# Refining a nanobody against EthD, one candidate at a time

The starting design was a 119-residue nanobody modelled against a helical stretch and a neighbouring strand of the ethyl tert-butyl ether degradation protein EthD from Clonostachys.

Target sequence: MATVTVIYPSGHKFDLDYYLNTHMPLVAREWGSAGLTGYEVVQFTEGGAYQIQAVLKWTSLDAWNKASKDVVLGDIPNFTTAPATLLTGEYKQAITL

Starting design: QLQLVESGGGLVQAGGSLRLSCTASGRSDFMGWFRQGPGKEREFVALINIKTGSTYYADSVKGRFTISRDNAKNTLYLQMNSLKSEDTAVYYCAALSPDEIYGRLEFYWGKGTRVTVSS

Every structure and change in binding here came from computation, not measurement. Numbering is sequential along each chain, not by an antibody scheme, and all mutations were in the binder.

Binder residues Phe30, Phe44, Leu47, Tyr56 and Pro98 covered the target's helical stretch from Asp70 to Pro77, while binder Phe34, Phe107 and Trp109 gathered around Thr81 in a target loop. Binder Gly103 and Leu105 made backbone hydrogen bonds with the target strand at Leu86 and Ala84, respectively.

## 1. p.Phe30Arg and p.Tyr56Asp

Phe30 lay against target Asp70, Leu73 and Gly74, and Tyr56 also touched that glycine. The candidate was predicted to fall far short of the starting design. It could not be placed reliably, perhaps because charges suited this largely nonpolar patch poorly. Both mutations were dropped.

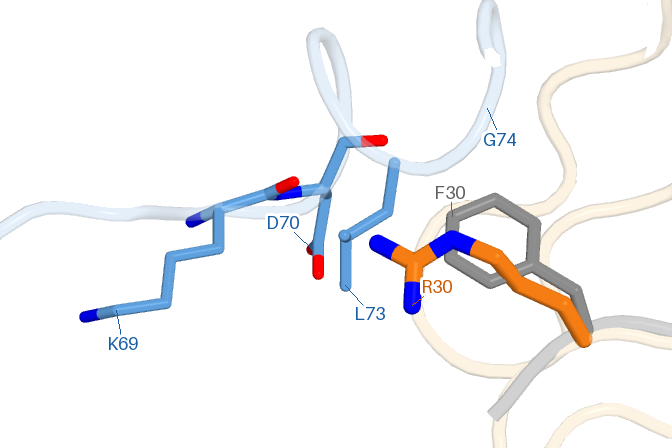
p.Phe30Arg is overlaid on the earlier pose near target Lys69, Asp70, Leu73 and Gly74, with the old side chain gray, the new orange and the target blue. Throughout, dashed lines are the polar contacts of just the one model drawn; the text goes by what most predictions agree on, which may be fewer bonds.

## 2. p.Asn49Ser and p.Ser54Arg

Asn49 only grazed target Asp70, and Ser54 had no steady partner. The predicted consequence was greatly strengthened binding. Target Asp70 gained a hydrogen bond from Ser49, a salt bridge from Arg54 and contact with binder Thr52. Engaging this acidic residue probably helped, though neither mutation was tested alone. This became the working design.

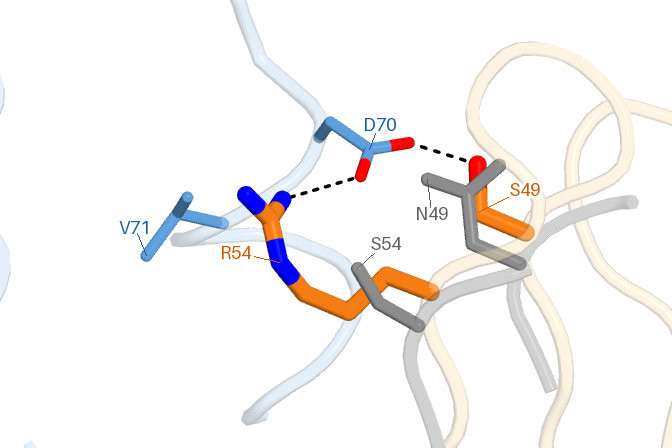
p.Asn49Ser and p.Ser54Arg are shown with target Asp70 and Val71.

## 3. p.Leu105Ile

Leu105 rested against target Leu73, Ile76 and Leu86. The mutation seemed to enhance predicted affinity and was kept. Ile105 retained the backbone bond to target Ala84 but lost target Leu73, while binder Phe44 reached target Asn78. Isoleucine's preference for an extended backbone may have suited the strand pairing.

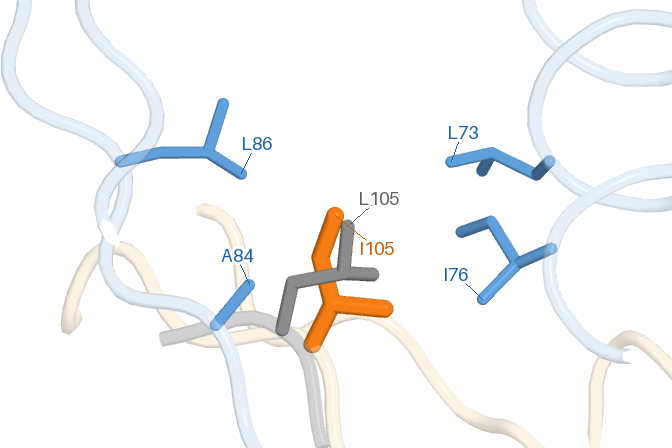
p.Leu105Ile is shown with target Leu73, Ile76, Ala84 and Leu86.

## 4. p.Phe107Leu

Phe107 spanned target Ile76, Pro77 and Thr81. For modelled binding, the mutation was very harmful, and it was discarded. Leu107 touched only the threonine, suggesting that a broad ring was needed to bridge helix and loop.

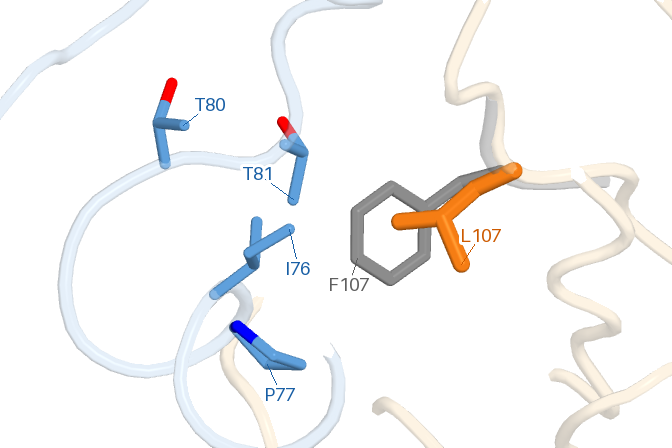
p.Phe107Leu is shown with target Ile76, Pro77, Thr80 and Thr81.

## 5. p.Tyr56Thr, p.Gly103Met, p.Arg104Met and p.Ile105Val

Tyr56 touched target Gly74, Gly103 bonded to target Leu86, Arg104 skimmed the strand, and Ile105 contacted target Ile76 and Leu86. This set underperformed the working design in prediction and was dropped. The backbone bonds survived and Met103 leaned on target Leu86, but Thr56 made only faint contact and Val105 lost target Ile76. Thinner packing may have contributed.

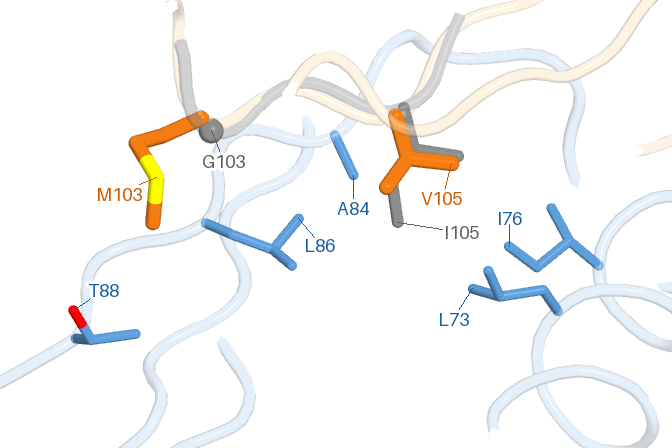
p.Ile105Val and p.Gly103Met are shown with target Leu73, Ile76, Ala84 and Leu86.

## 6. p.Phe30His

Phe30 covered target Asp70, Leu73 and Gly74. The computed consequence was preserved binding, so phenylalanine stayed. His30 kept those contacts and hydrogen-bonded to the target's Asp70 backbone. Binder Leu96 gained target Leu73 and Ile76, while binder Phe44 lost target Asn78. One flat ring apparently could replace another.

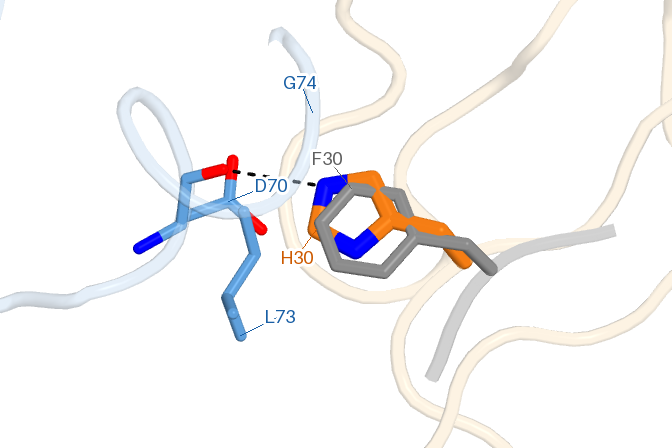
p.Phe30His is shown with target Asp70, Leu73 and Gly74.

## 7. p.Glu100Asp and p.Phe107Tyr

Glu100 had no steady contact, while Phe107 touched target Ile76, Pro77 and Thr81. The pair seemed to leave predicted affinity intact and was not adopted. Asp100 remained unengaged. Tyr107 lost the proline but hydrogen-bonded to the backbone of target Thr80, and its ring still bridged helix and loop, probably explaining the tolerance.

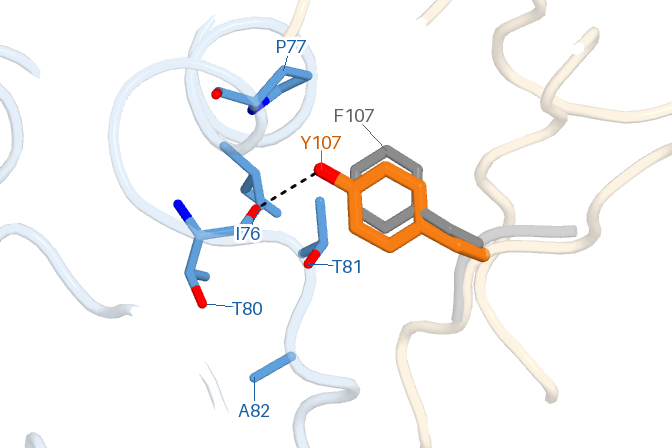
p.Phe107Tyr is shown with target Ile76, Pro77, Thr80 and Thr81.

## 8. p.Ile105Val

Ile105 sat against target Ile76 and Leu86. For predicted binding, shortening it was inconsequential, and isoleucine stayed. Val105 kept the backbone bond and traded target Ile76 for Leu73. Candidate 5's decline therefore probably came from its other mutations or their combination with valine.

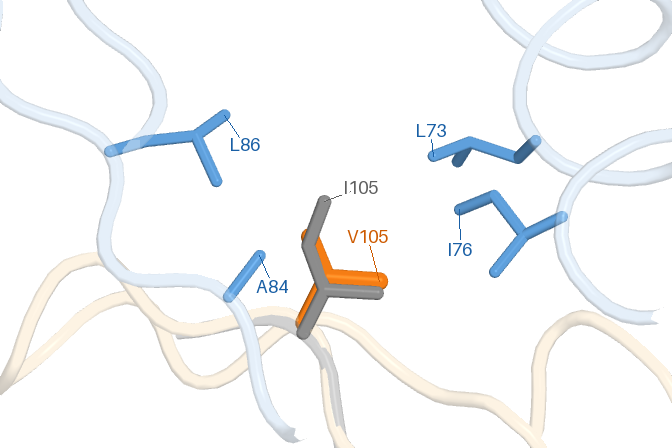
p.Ile105Val is shown with target Leu73, Ile76, Ala84 and Leu86.

## 9. p.Arg104Lys

Arg104 brushed target Pro83, Ala84 and Thr85. The candidate roughly matched the working design in prediction and was set aside. Lys104 was similarly peripheral and kept the positive charge, so there was probably little to gain or lose.

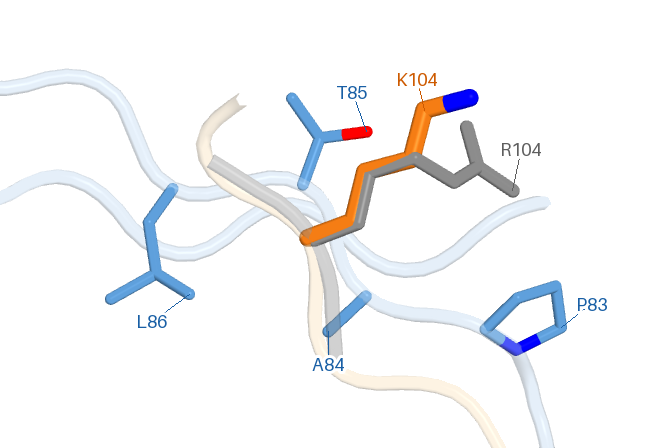
p.Arg104Lys is shown with target Pro83, Ala84, Thr85 and Leu86.

## 10. p.Pro98Leu

Pro98 touched target Leu73. The predicted consequence was strengthened binding, and the mutation joined the working design. Leu98 had the same partner and binder Phe44 lost target Asn78, so the contacts did not explain the gain.

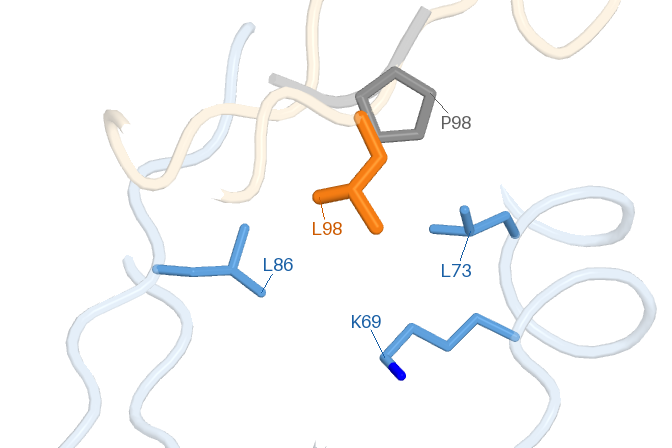
p.Pro98Leu is shown with target Lys69, Leu73 and Leu86.

## 11. p.Phe30Leu and p.Glu106Pro

Phe30 covered target Asp70, Leu73 and Gly74, while Glu106 grazed target Pro83. The pair seemed to diminish computed affinity sharply and was rejected. Leu30 retained only target Leu73, and binder Leu98, Ile105 and Phe107 lost contacts, despite gains at binder Ser49 and Leu96. Either the missing ring or a rigid proline beside the strand pairing could have unsettled the fit.

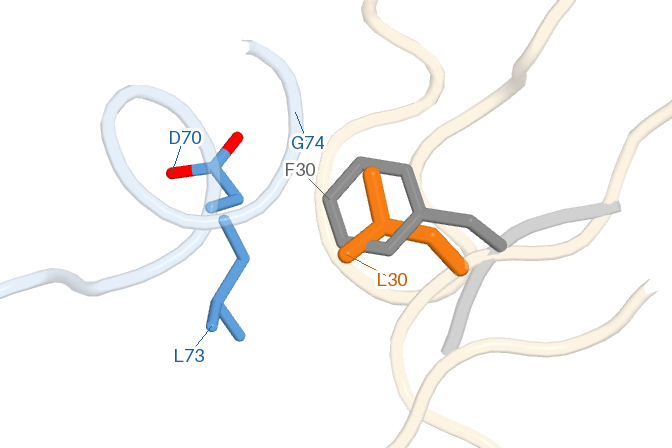
p.Phe30Leu is shown with target Asp70, Leu73 and Gly74.

## 12. p.Phe30His

With binder Leu98 now present, Phe30 still touched target Asp70, Leu73 and Gly74. For modelled binding, histidine again made little difference and was not kept. Its hydrogen bond returned and binder Asp29 and Leu96 reached target Leu73, but binder Thr52 lost target Asp70, perhaps balancing the gains.

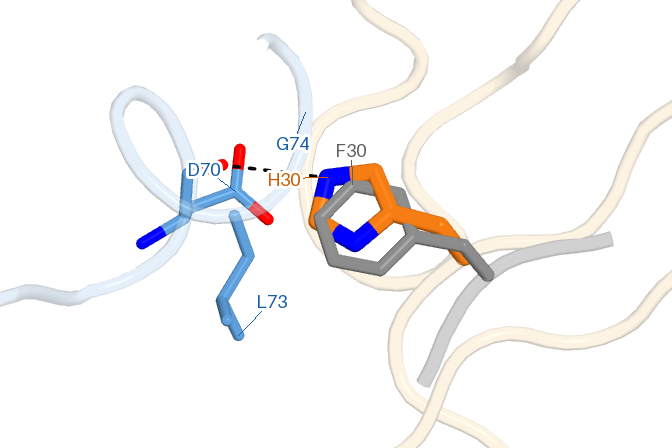
p.Phe30His is shown beside target Asp70, Leu73 and Gly74.

## 13. p.Ile50Val

Ile50 made no lasting contact with the target. The candidate was predicted to stand about level with the working design, which stayed unchanged. Val50 found no partner either, so the missing methyl group probably mattered little.

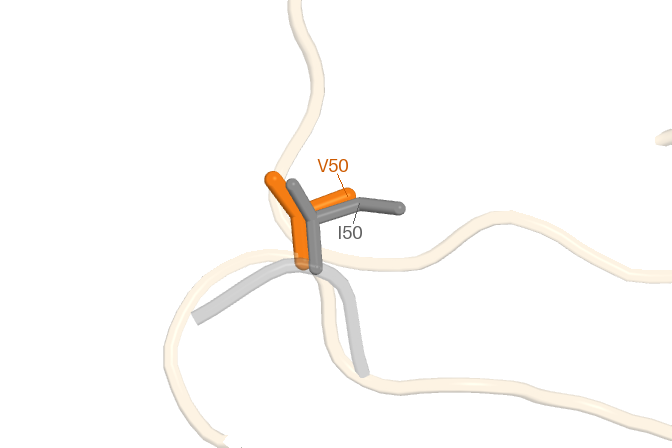
p.Ile50Val is shown with no target residue near enough to draw.

## 14. p.Phe30Val, p.Ser49Gly, p.Arg54Ser and p.Tyr56His

Phe30 and Tyr56 both touched target Gly74, Ser49 hydrogen-bonded to target Asp70, and Arg54 by now only skimmed target Asp70 and Val71. The predicted consequence was greatly weakened binding, and the set was discarded. Val30 and His56 both left the target glycine, Gly49 lost the hydrogen bond, and binder Phe44 and Leu47 lost target Pro77. The hold on the helical stretch apparently loosened, though no single mutation could be blamed.

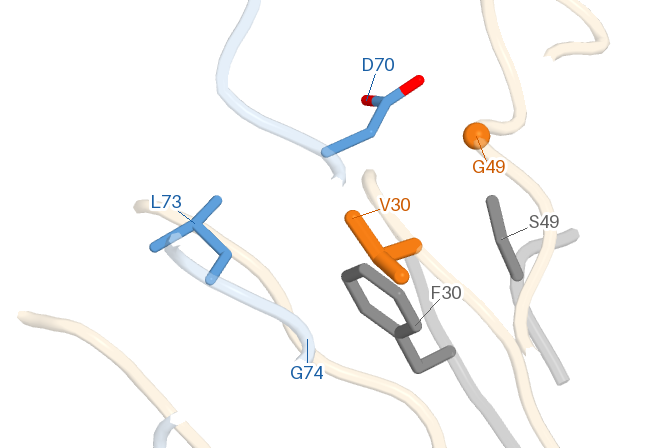
p.Phe30Val and p.Ser49Gly are shown with target Asp70, Leu73 and Gly74.

## 15. p.Ile105Arg

Ile105 now nestled among target Leu73, Ile76 and Leu86. Arginine seemed to reduce predicted affinity severely and was rejected. No dependable binding arrangement emerged, plausibly because a long, charged side chain could not settle into that hydrophobic cluster.

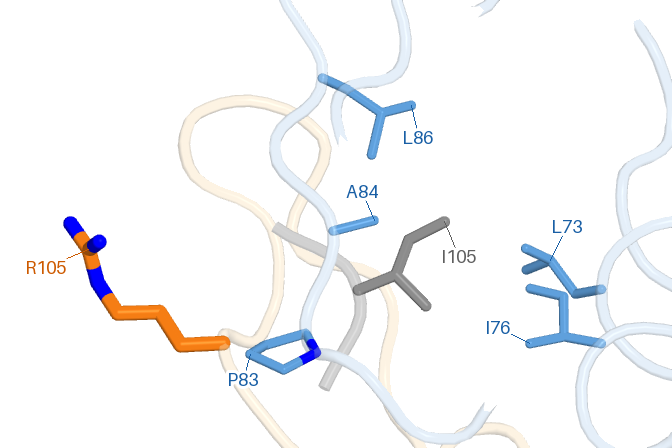
p.Ile105Arg is overlaid on the earlier pose near target Leu73, Ile76, Ala84 and Leu86.

## 16. p.Gly103Trp and p.Glu106Asp

Gly103 bonded to the backbone of target Leu86, and Glu106 brushed target Pro83. For computed binding, the pair was inconsequential and was not adopted. Trp103 kept the bond and lay against target Trp64 and Leu86, while Asp106 stayed marginal. There appeared to be room for bulk, although the extra contact brought no net gain.

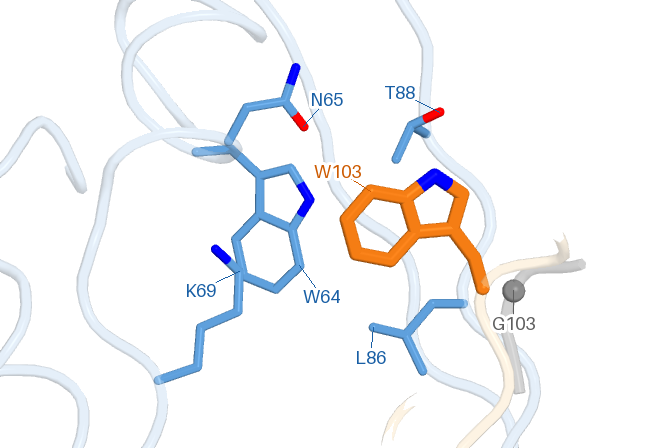
p.Gly103Trp is shown with target Trp64, Asn65, Lys69, Leu86 and Thr88.

## 17. p.Phe30Ile, p.Leu47Lys, p.Tyr56Thr and p.Leu98Ile

Phe30, Leu47 and Tyr56 surrounded target Gly74, with Leu47 also reaching target Pro77 and Leu98 touching target Leu73. The set was predicted to underperform the working design by a wide margin and was dropped. Ile30 and Thr56 lost the glycine, while Lys47 and binder Phe44 lost the proline. These losses probably outweighed new contacts such as that of Ile98 with target Leu86.

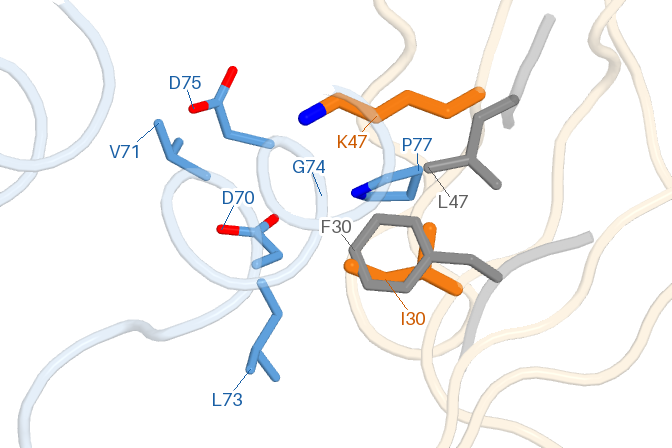
p.Phe30Ile and p.Leu47Lys are shown with target Asp70, Leu73, Gly74 and Pro77.

## 18. p.Phe30His, p.Glu100Leu, p.Ile101Gly and p.Tyr102Arg

Phe30 covered target Asp70, Leu73 and Gly74, Glu100 grazed target Asn65 and Lys69, and Ile101 and Tyr102 had no steady partners. The predicted consequence was strengthened binding, and all four mutations were kept.

His30 again bonded to the target's Asp70 backbone, Leu100 reached target Trp64 and Lys69, and binder Leu98 also met that lysine. Gly101 and Arg102 remained unengaged. Since histidine alone had been neutral, the gain probably involved the changes at binder positions 100–102, through new nonpolar packing or a reshaped loop.

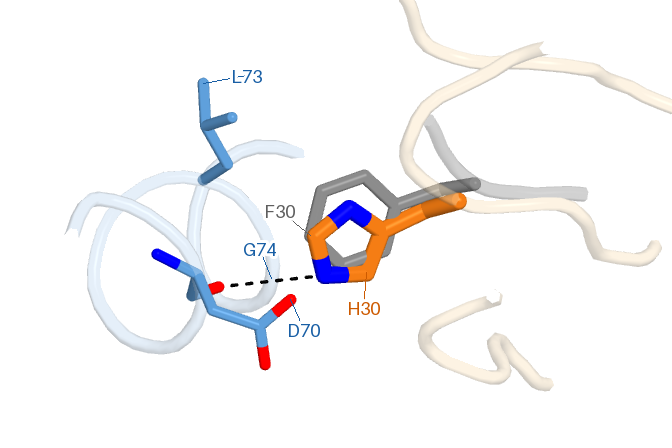
p.Phe30His is shown against target Asp70, Leu73 and Gly74.

## The final design and what EthD favored

Candidate 18 was the best overall, with a confidently modelled interface and far better predicted binding than the start. It carried p.Phe30His, p.Asn49Ser, p.Ser54Arg, p.Pro98Leu, p.Glu100Leu, p.Ile101Gly, p.Tyr102Arg and p.Leu105Ile.

Final design: QLQLVESGGGLVQAGGSLRLSCTASGRSDHMGWFRQGPGKEREFVALISIKTGRTYYADSVKGRFTISRDNAKNTLYLQMNSLKSEDTAVYYCAALSLDLGRGRIEFYWGKGTRVTVSS

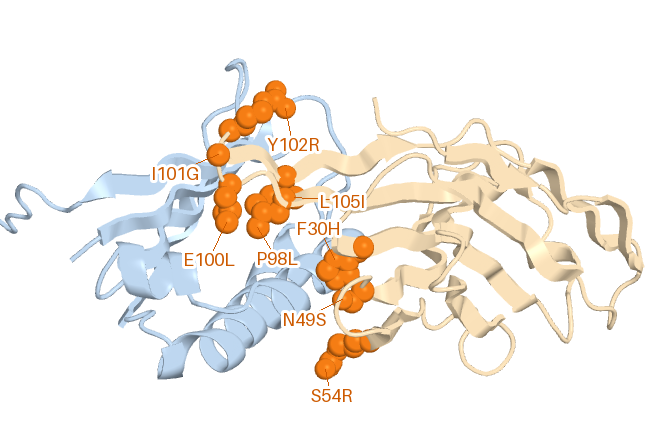
The final complex is shown with the target pale blue, the binder pale orange and side chains that differ from the start as orange spheres.

The predictions favored a branched hydrophobic residue at binder position 105, isoleucine or valine, facing the target's Leu73, Ile76 and Leu86 cluster, with binder positions 103 and 105 backbone-bonded to the strand. They favored rings at binder positions 107 (phenylalanine or tyrosine) and 30 (phenylalanine or histidine). Every candidate that removed the ring at 30 or replaced binder Tyr56 or Leu47 fared worse, though always alongside other mutations.

Around that core, the predictions preferred binder Ser49 and Arg54 together near target Asp70, leucine at binder position 98, and a loop presenting Leu100 to target Trp64 and Lys69. Conservative swaps at binder positions 50, 104 and 106 offered little. The changes to avoid were charges on the hydrophobic face and the loss of rings covering target Gly74 and Pro77.